Substitutions in a nanobody against a tetratricopeptide repeat protein

Target, a tetratricopeptide repeat protein from Planctomycetota: MPGASEARMTDTSKEHYLRGLALFGEQKHVEAIEEYRKALELEPDDADVLLALATAQMNAGLLDDAVTSGKRVVELDGDDPFGHTSLSMIYMRKGMIEEAEKEQATARMLSWKRELAQNPDAPPPSGAIDVVQ

Starting nanobody (numbered sequentially, not by an antibody scheme): EVQLVESGGGLVQAGGSLGLSCSASGLDFAIMRMGWYRQAPGKQREFVARIFSNGMTDYADTVKGRFTISRDNAKNTVYLQMNSLKPEDTAVYYCSSSRGSGPPYWGQGTLVTVSS

Backbone model:
Amino acid sequence: MPGASEARMTDTSKEHYLRGLALFGEQKHVEAIEEYRKALELEPDDADVLLALATAQMNAGLLDDAVTSGKRVVELDGDDPFGHTSLSMIYMRKGMIEEAEKEQATARMLSWKRELAQNPDAPPPSGAIDVVQ
Amino acid sequence: EVQLVESGGGLVQAGGSLGLSCSASGLDFAIMRMGWYRQAPGKQREFVARIFSNGMTDYADTVKGRFTISRDNAKNTVYLQMNSLKPEDTAVYYCSSSRGSGPPYWGQGTLVTVSS
């Protein structure tokens, strides 16, 4: 008898991502992780799915996995400050304070660069200059 | 065709509040990063806030604690609640939508004027 499992044999990366997001919204983080990984099997360099995966892994307490996923987000989209902010949060939860502070300083610097491009008179963030160098 | 339509702009006194909304069509809203930008007279467009598909948020430092972004995937709508408004918040506010490394989509903008 064909059933729901046969219908899912042809699921796209987007369909897996959408299911993962629904499960995440229900706080079913382990199940969300499974769907996000299936999406990434089909589209390995999807930074949006990787960010969602890292967040779900962090919320599930799978912190080593969350670091791996968060590093991949930064690798794919390193000029976006949010990847660094997310990785900083994961490091903080792991008790890796120095790594967390480094990532947060990078995020502040990238946010300032974005703001400076929009407003040339924007002052630099107070702590970020020393860390990025 | 993708359309982003902002509403809720208007004139408000300093210290007041205003809620913006942006209705989206022609895209898979639930997988999109949604955001708000603004452009004040004589300035370049600047980032205000964004909300990711999983509900995580990001704010410009100038609006943290005063503005709140939220989304309703069932209505294909993103919101910006603006509290404790200042005259420097006067701008045209634009809705944006993006996915991955692709170029963003933009709305037409809604004008917010904050009087002193």
């Amino acid at each position: 008898m064909p059933g729901a499992s046969e219908a899912r044999m042809t699921d796209t990366s987007k369909e897996h991502y959408l299911r993962g997001l629904a499960l995440f919204g229900e706080q079913k983080h382990v199940e969300a992780i499974e769907e996000y990984r299936k999406a990434l099997e089909l589209e390995p360099d999807d930074a949006d799915v990787l960010l969602a995966l890292a967040t779900a892994q962090m919320n599930a307490g799978l912190l080593d996995d969350a670091v791996t996923s968060g590093k991949r987000v930064v690798e794919l989209d390193g000029d976006d400050p949010f990847g660094h902010t997310s990785l900083s949060m994961i490091y903080m939860r792991k008790g890796m304070i120095e790594e967390a502070e480094k990532e947060q300083a990078t995020a502040r610097m990238l946010s300032w660069k974005r703001e400076l491009a929009q407003n040339p008179d924007a002052p630099p963030p107070s702590g970020a200059i020393d860390v990025v160098q | 065709e993708v359309q982003l339509v902002e509403s809720g702009g208007g004139l408000v006194q300093a210290g007041g509040s205003l809620g913006l909304s942006c209705s989206a069509s022609g895209l898979d809203f639930a997988i999109m990063r949604m955001g708000w930008y603004r452009q004040a007279p004589g300035k370049q467009r600047e980032f205000v806030a964004r909300i990711f598909s999983n509900g995580m948020t990001d704010y410009a430092d100038t609006v943290k604690g005063r503005f709140t972004i939220s989304r309703d995937n069932a209505k294909n709508t993103v919101y910006l609640q603006m509290n404790s408004l200042k005259p420097e918040d006067t701008a045209v506010y634009y809705c944006s939508s993006s996915r991955g490394s692709g170029p963003p989509y933009w709305g037409q903008g809604t004008l917010v004027t904050v009087s002193s």

All structures and binding effects here are computed, not measured.

1. Problem: Binder Ile31 touches target Lys14, Tyr17 and Leu18; binder Phe52 meets Leu51 and Phe82; binder Arg99 contacts Tyr17 and pairs with Asp46 and Asp48. Is p.Ile31Tyr/p.Phe52Gly/p.Arg99Pro a downgrade from the starting design? Solution: Yes, a large predicted downgrade, with no reliable binding pose. Losing both a ring and a positive charge may contribute, but the effects cannot be separated.

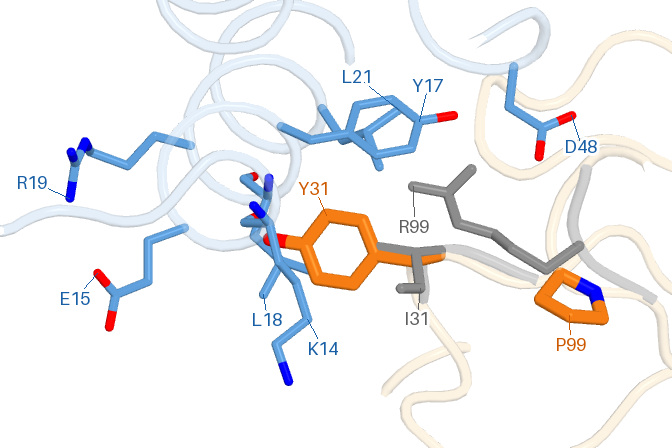
Variant side chains p.Ile31Tyr/p.Arg99Pro overlaid on the earlier pose near target Lys14, Tyr17, Leu18 and Asp48 (old side chains gray, new orange, target blue). Only one of the repeated predictions is pictured each time, with dashes for its possible hydrogen bonds; the description keeps to bonds found in a majority of the models.

2. Problem: Binder Asn54 touches target Phe24 and hydrogen-bonds to Thr55, binder Arg99 pairs with Asp46 and Asp48, and binder Gly100's backbone bonds to Asp48. Would you keep p.Asn54Ser/p.Arg99Tyr/p.Gly100His or drop it? Solution: Drop it; predicted binding suffers. The pose moves, Ser54 touches target Ala52 and Thr55, Tyr99 hydrogen-bonds to Asp46, and His100 retains the backbone bond. Polar links are lost at both 54 and 99, so the cause is unclear.

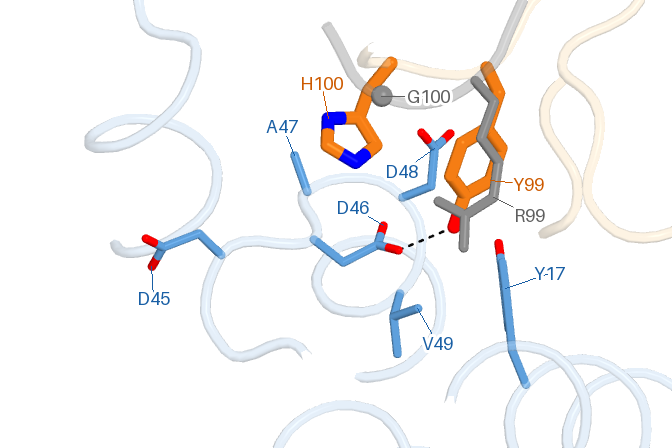
Substitutions p.Arg99Tyr/p.Gly100His beside target Tyr17, Asp46 and Asp48.

3. Problem: Binder Arg33, in CDR1, forms salt bridges with target Asp48, Asp77 and Asp80. How does p.Arg33Asn look for binding? Solution: Very poor; predicted binding deteriorates sharply. Asn33 manages only a hydrogen bond to target Asp48, and the binder shifts. This acidic cluster probably needs a long, positively charged partner.

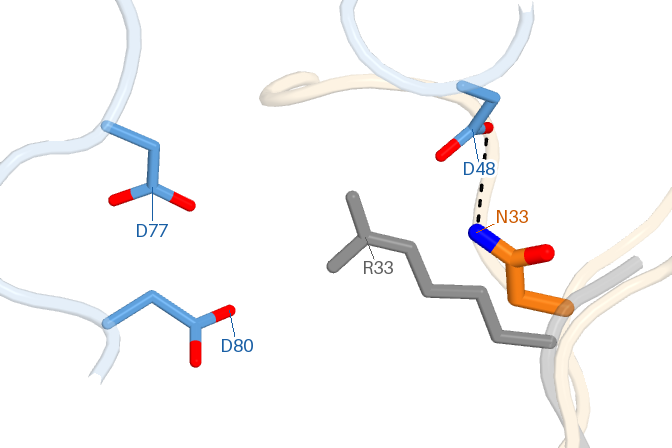
Substitution p.Arg33Asn with target Asp48, Asp77 and Asp80.

4. Problem: Binder Asp28 pairs with target Lys14, binder Phe52 touches Leu51 and Phe82, and binder Arg99 bridges Asp46 and Asp48. Would p.Asp28Ile/p.Phe52Thr/p.Arg99Tyr strengthen the grip? Solution: Yes, predicted binding strengthens, making this the running best. Ile28 meets target Leu18, Thr52 keeps Phe82, and Tyr99 lies against Lys14, Tyr17, Asp46 and Asp48, hydrogen-bonding to Asp46. Binder Met56 also reaches target Leu51 and Thr85. Broader packing may outweigh the lost salt bridges, though no single substitution earns the credit.

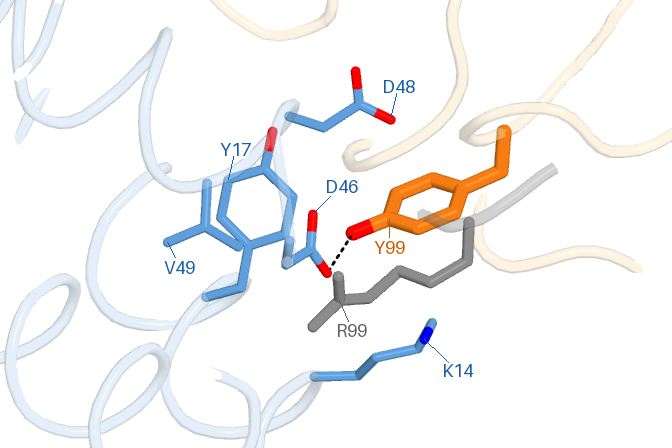
Substitution p.Arg99Tyr among target Lys14, Tyr17, Asp46 and Asp48.

5. Problem: Binder Arg33 pairs with target Asp48 and Asp80, binder Arg50 rests on Phe82 near the like-charged Arg114, and binder Gly100 bonds to Asp48. Any binding penalty from p.Arg33Val/p.Arg50Lys/p.Gly100Asn? Solution: Yes, a heavy predicted penalty against the running best. No dependable pose emerges. Removing the charge at 33 is a plausible cause, as in variant 3.

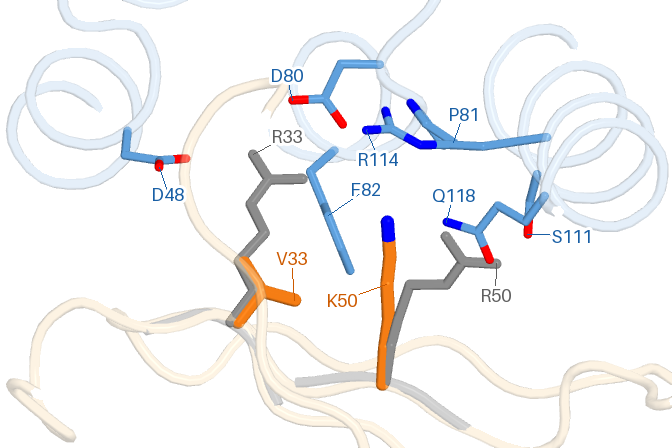
Substitutions p.Arg33Val/p.Arg50Lys overlaid on the earlier pose near target Asp48, Asp80, Phe82 and Arg114.

6. Problem: Binder Asn54, in CDR2, hydrogen-bonds to target Thr55. Would you expect p.Asn54Phe to destabilise the complex? Solution: No, the complex is predicted to be stabilised, and this becomes the running best. Phe54 nestles against target Leu21, Phe24, Leu51, Ala52 and Thr55. Covering this largely hydrophobic patch apparently repays the lost hydrogen bond.

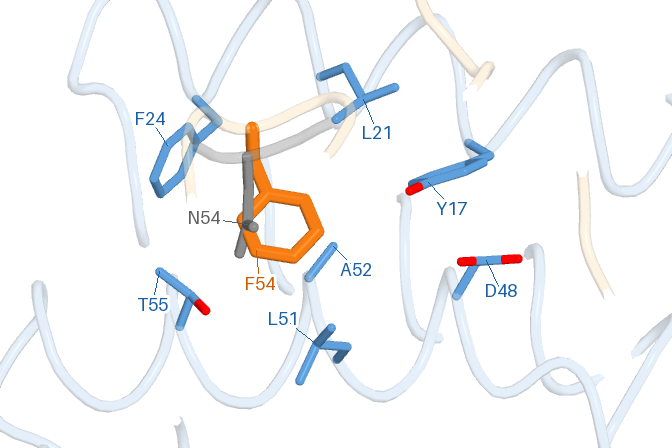
Substitution p.Asn54Phe with target Leu21, Phe24, Leu51, Ala52 and Thr55.

7. Problem: Binder Thr57 grazes target Phe82, and binder Asp58 rests against it. Should p.Thr57His/p.Asp58Tyr be considered a downgrade from the running best? Solution: Yes, a predicted downgrade. His57 stays peripheral, while Tyr58 touches target Pro81, Phe82 and Ser111. The added contacts do not explain the decline; removing a negative charge near target Arg114 might.

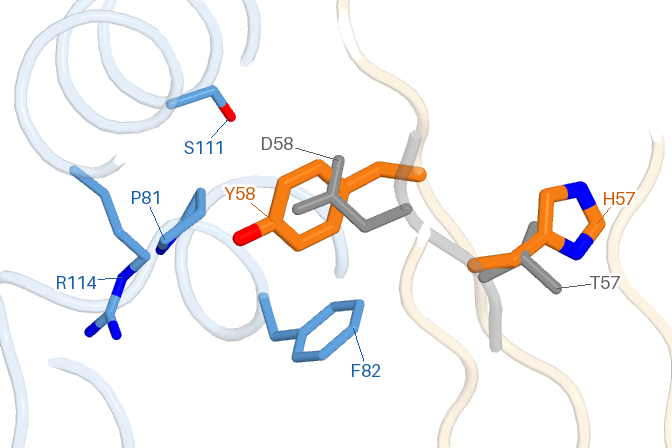
Substitutions p.Thr57His/p.Asp58Tyr near target Pro81, Phe82, Ser111 and Arg114.

8. Problem: Binder Met32 has no stable target contact, while binder Ser53 touches target Leu21 and hydrogen-bonds to Tyr17. Would you keep p.Met32Glu/p.Ser53Ala or drop it? Solution: Keep it as the running best; predicted binding improves. Glu32 likewise lacks a steady partner, Ala53 retains only target Leu21, and binder Met56 regains Leu51. A small nonpolar side chain may suit Leu21, but the contacts leave the gain largely unexplained.

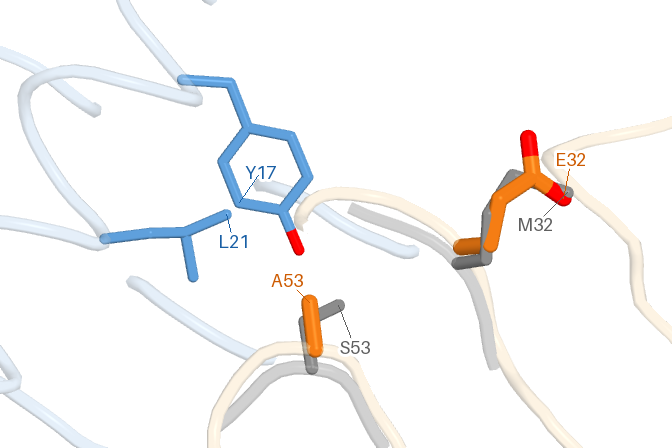
Substitutions p.Met32Glu/p.Ser53Ala with target Tyr17 and Leu21.

9. Problem: Binder Tyr99, in CDR3, touches target Lys14, Tyr17 and Asp48 and hydrogen-bonds to Asp46. How does p.Tyr99Asn look for binding? Solution: Very poor; predicted binding falls far below the running best, and no convincing pose remains. Asparagine is probably too short to span the surface that tyrosine covers.

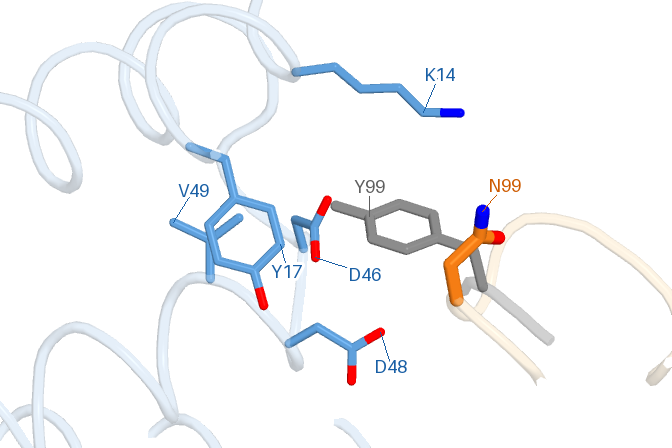
Substitution p.Tyr99Asn near target Lys14, Tyr17, Asp46 and Asp48.

10. Problem: Binder Arg33 bridges target Asp48 and Asp80 and now also touches Phe82. Would p.Arg33Val strengthen the grip? Solution: No, the predicted grip weakens greatly. Val33 merely brushes target Asp48. Like asparagine, valine lacks the charge and reach that these aspartates seem to require.

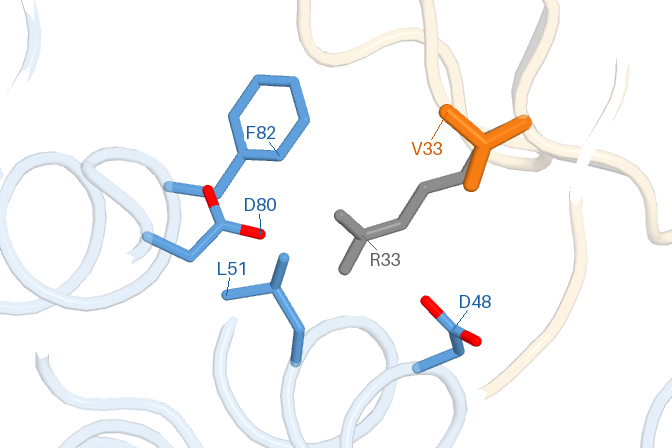
Substitution p.Arg33Val with target Asp48, Asp80 and Phe82.

11. Problem: Binder Thr52 touches target Phe82, binder Phe54 covers the hydrophobic patch, and binder Tyr99 bonds to Asp46. Any binding penalty from p.Thr52Ser/p.Phe54Glu/p.Tyr99Phe? Solution: Yes, a severe predicted penalty. Ser52 keeps target Phe82, but Glu54 retains only Leu51 and Ala52, and Phe99 hardly reaches Asp48. Binder Arg50 and Asp58 also lose their salt bridges to target Asp80 and Arg114, respectively. A charge on the nonpolar patch and the missing tyrosine hydroxyl could both contribute.

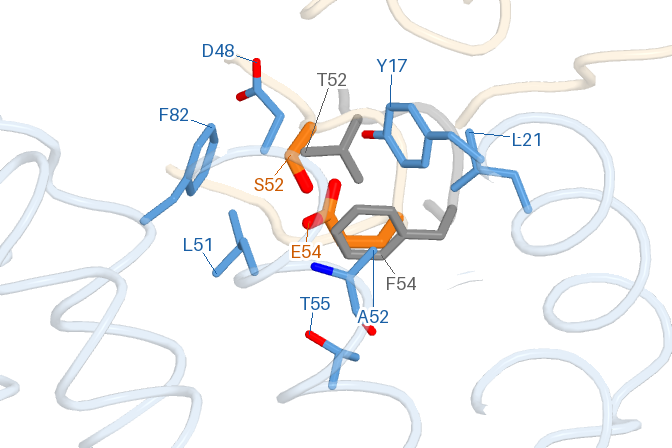
Substitutions p.Thr52Ser/p.Phe54Glu near target Leu51, Ala52 and Phe82.

12. Problem: Binder Phe54 contacts target Leu21, Phe24, Leu51, Ala52 and Thr55. Would you expect p.Phe54Val to destabilise the complex? Solution: Yes, it is predicted to be less stable than the running best. Val54 reaches only target Phe24 and Ala52, suggesting that size matters here as well as hydrophobicity.

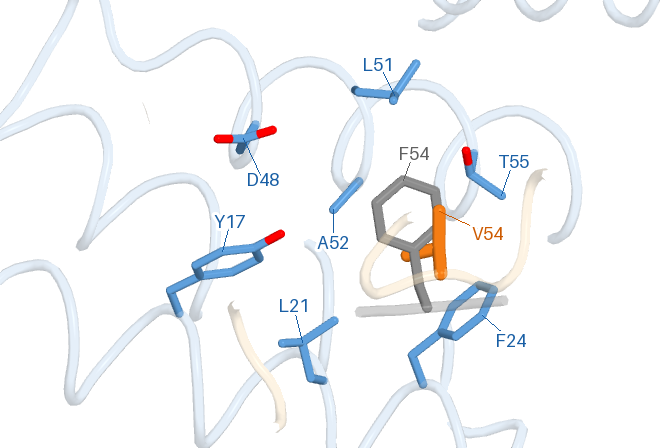
Substitution p.Phe54Val with target Leu21, Phe24, Leu51 and Ala52.

13. Problem: Binder Arg33 and Arg50 both pair with target Asp80 and touch Phe82, and Arg33 also pairs with Asp48. Is p.Arg33Trp/p.Arg50Leu a downgrade from the running best? Solution: Yes, a major predicted downgrade, without a trustworthy pose. Hydrophobic bulk presumably cannot replace charge beside the target's aspartates.

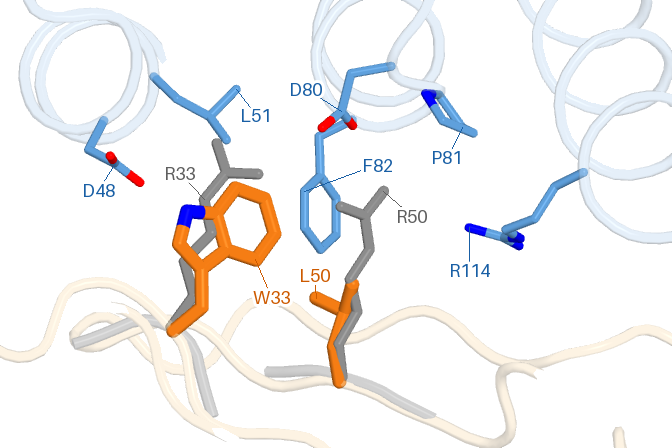
Substitutions p.Arg33Trp/p.Arg50Leu overlaid on the earlier pose near target Asp48, Asp80 and Phe82.

14. Problem: Binder Phe54 fills the hydrophobic patch, binder Asp58 pairs with target Arg114, and binder Tyr99 bonds to Asp46. Would you keep p.Phe54Ile/p.Asp58Glu/p.Tyr99Trp or drop it? Solution: Drop it; predicted binding suffers badly. Ile54 misses target Leu21, and Glu58 keeps Arg114 but approaches the like-charged Asp80. Trp99 only skims tyrosine's former partners, and binder Gly100 loses its bond to target Asp48. Any of these changes could be responsible.

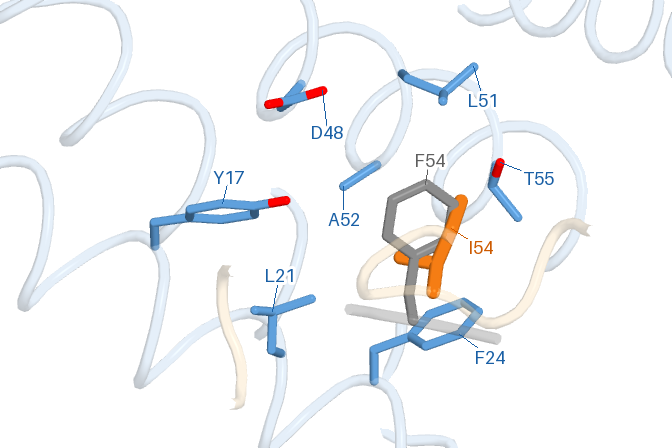
Substitution p.Phe54Ile with target Leu21, Phe24, Leu51, Ala52 and Thr55.

15. Problem: Binder Ala30 grazes target Leu18 and Leu21, binder Ile31 touches Lys14, Tyr17 and Leu18, and binder Ala53 meets Leu21. How does p.Ala30Glu/p.Ile31Asp/p.Ala53Tyr look for binding? Solution: Very poor; predicted binding drops steeply, and the pose is uncertain. The new acids may be ill suited to the target's leucines, and Tyr53 may be too bulky.

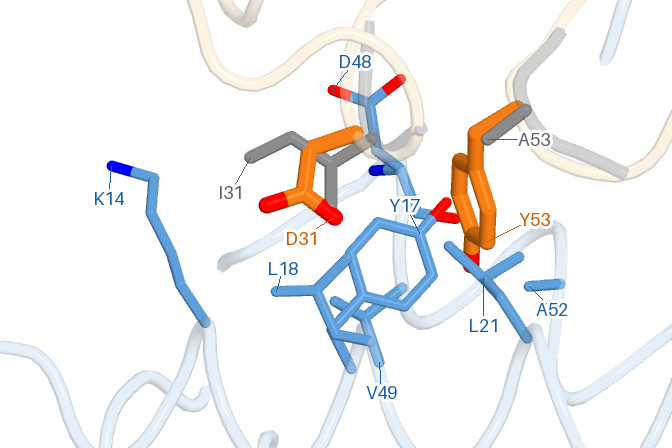
Substitutions p.Ile31Asp/p.Ala53Tyr overlaid on the earlier pose near target Lys14, Tyr17, Leu18 and Leu21.

The overall best is variant 8, which carries p.Asp28Ile/p.Met32Glu/p.Phe52Thr/p.Ser53Ala/p.Asn54Phe/p.Arg99Tyr and is predicted to bind far better than the starting design.

Final sequence: EVQLVESGGGLVQAGGSLGLSCSASGLIFAIERMGWYRQAPGKQREFVARITAFGMTDYADTVKGRFTISRDNAKNTVYLQMNSLKPEDTAVYYCSSSYGSGPPYWGQGTLVTVSS

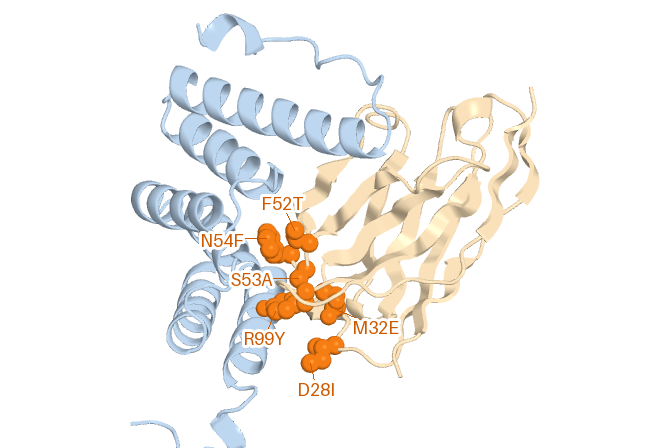
The final complex, with the target pale blue, the binder pale orange and side chains that differ from the start as orange spheres.

Against this target, the predictions most clearly favor three binder residues: Arg33 to pair with target Asp48 and Asp80, a large hydrophobic Phe54 to cover the patch around Leu21, Phe24 and Leu51, and Tyr99 to lie along Tyr17 while bonding to Asp46.

Other preferences are less certain because they were never tested singly. Binder Ile28, Ile31 and Ala53 offer nonpolar surfaces to target Leu18 and Leu21. Binder Arg50 and Asp58 complement target Asp80 and Arg114, and join binder Thr52 and Met56 around target Phe82, while the backbone of binder Gly100 bonds to target Asp48. The predictions argue against removing the charge at 33, shrinking 54 or 99, and, more tentatively, placing acids against the target's hydrophobic surfaces.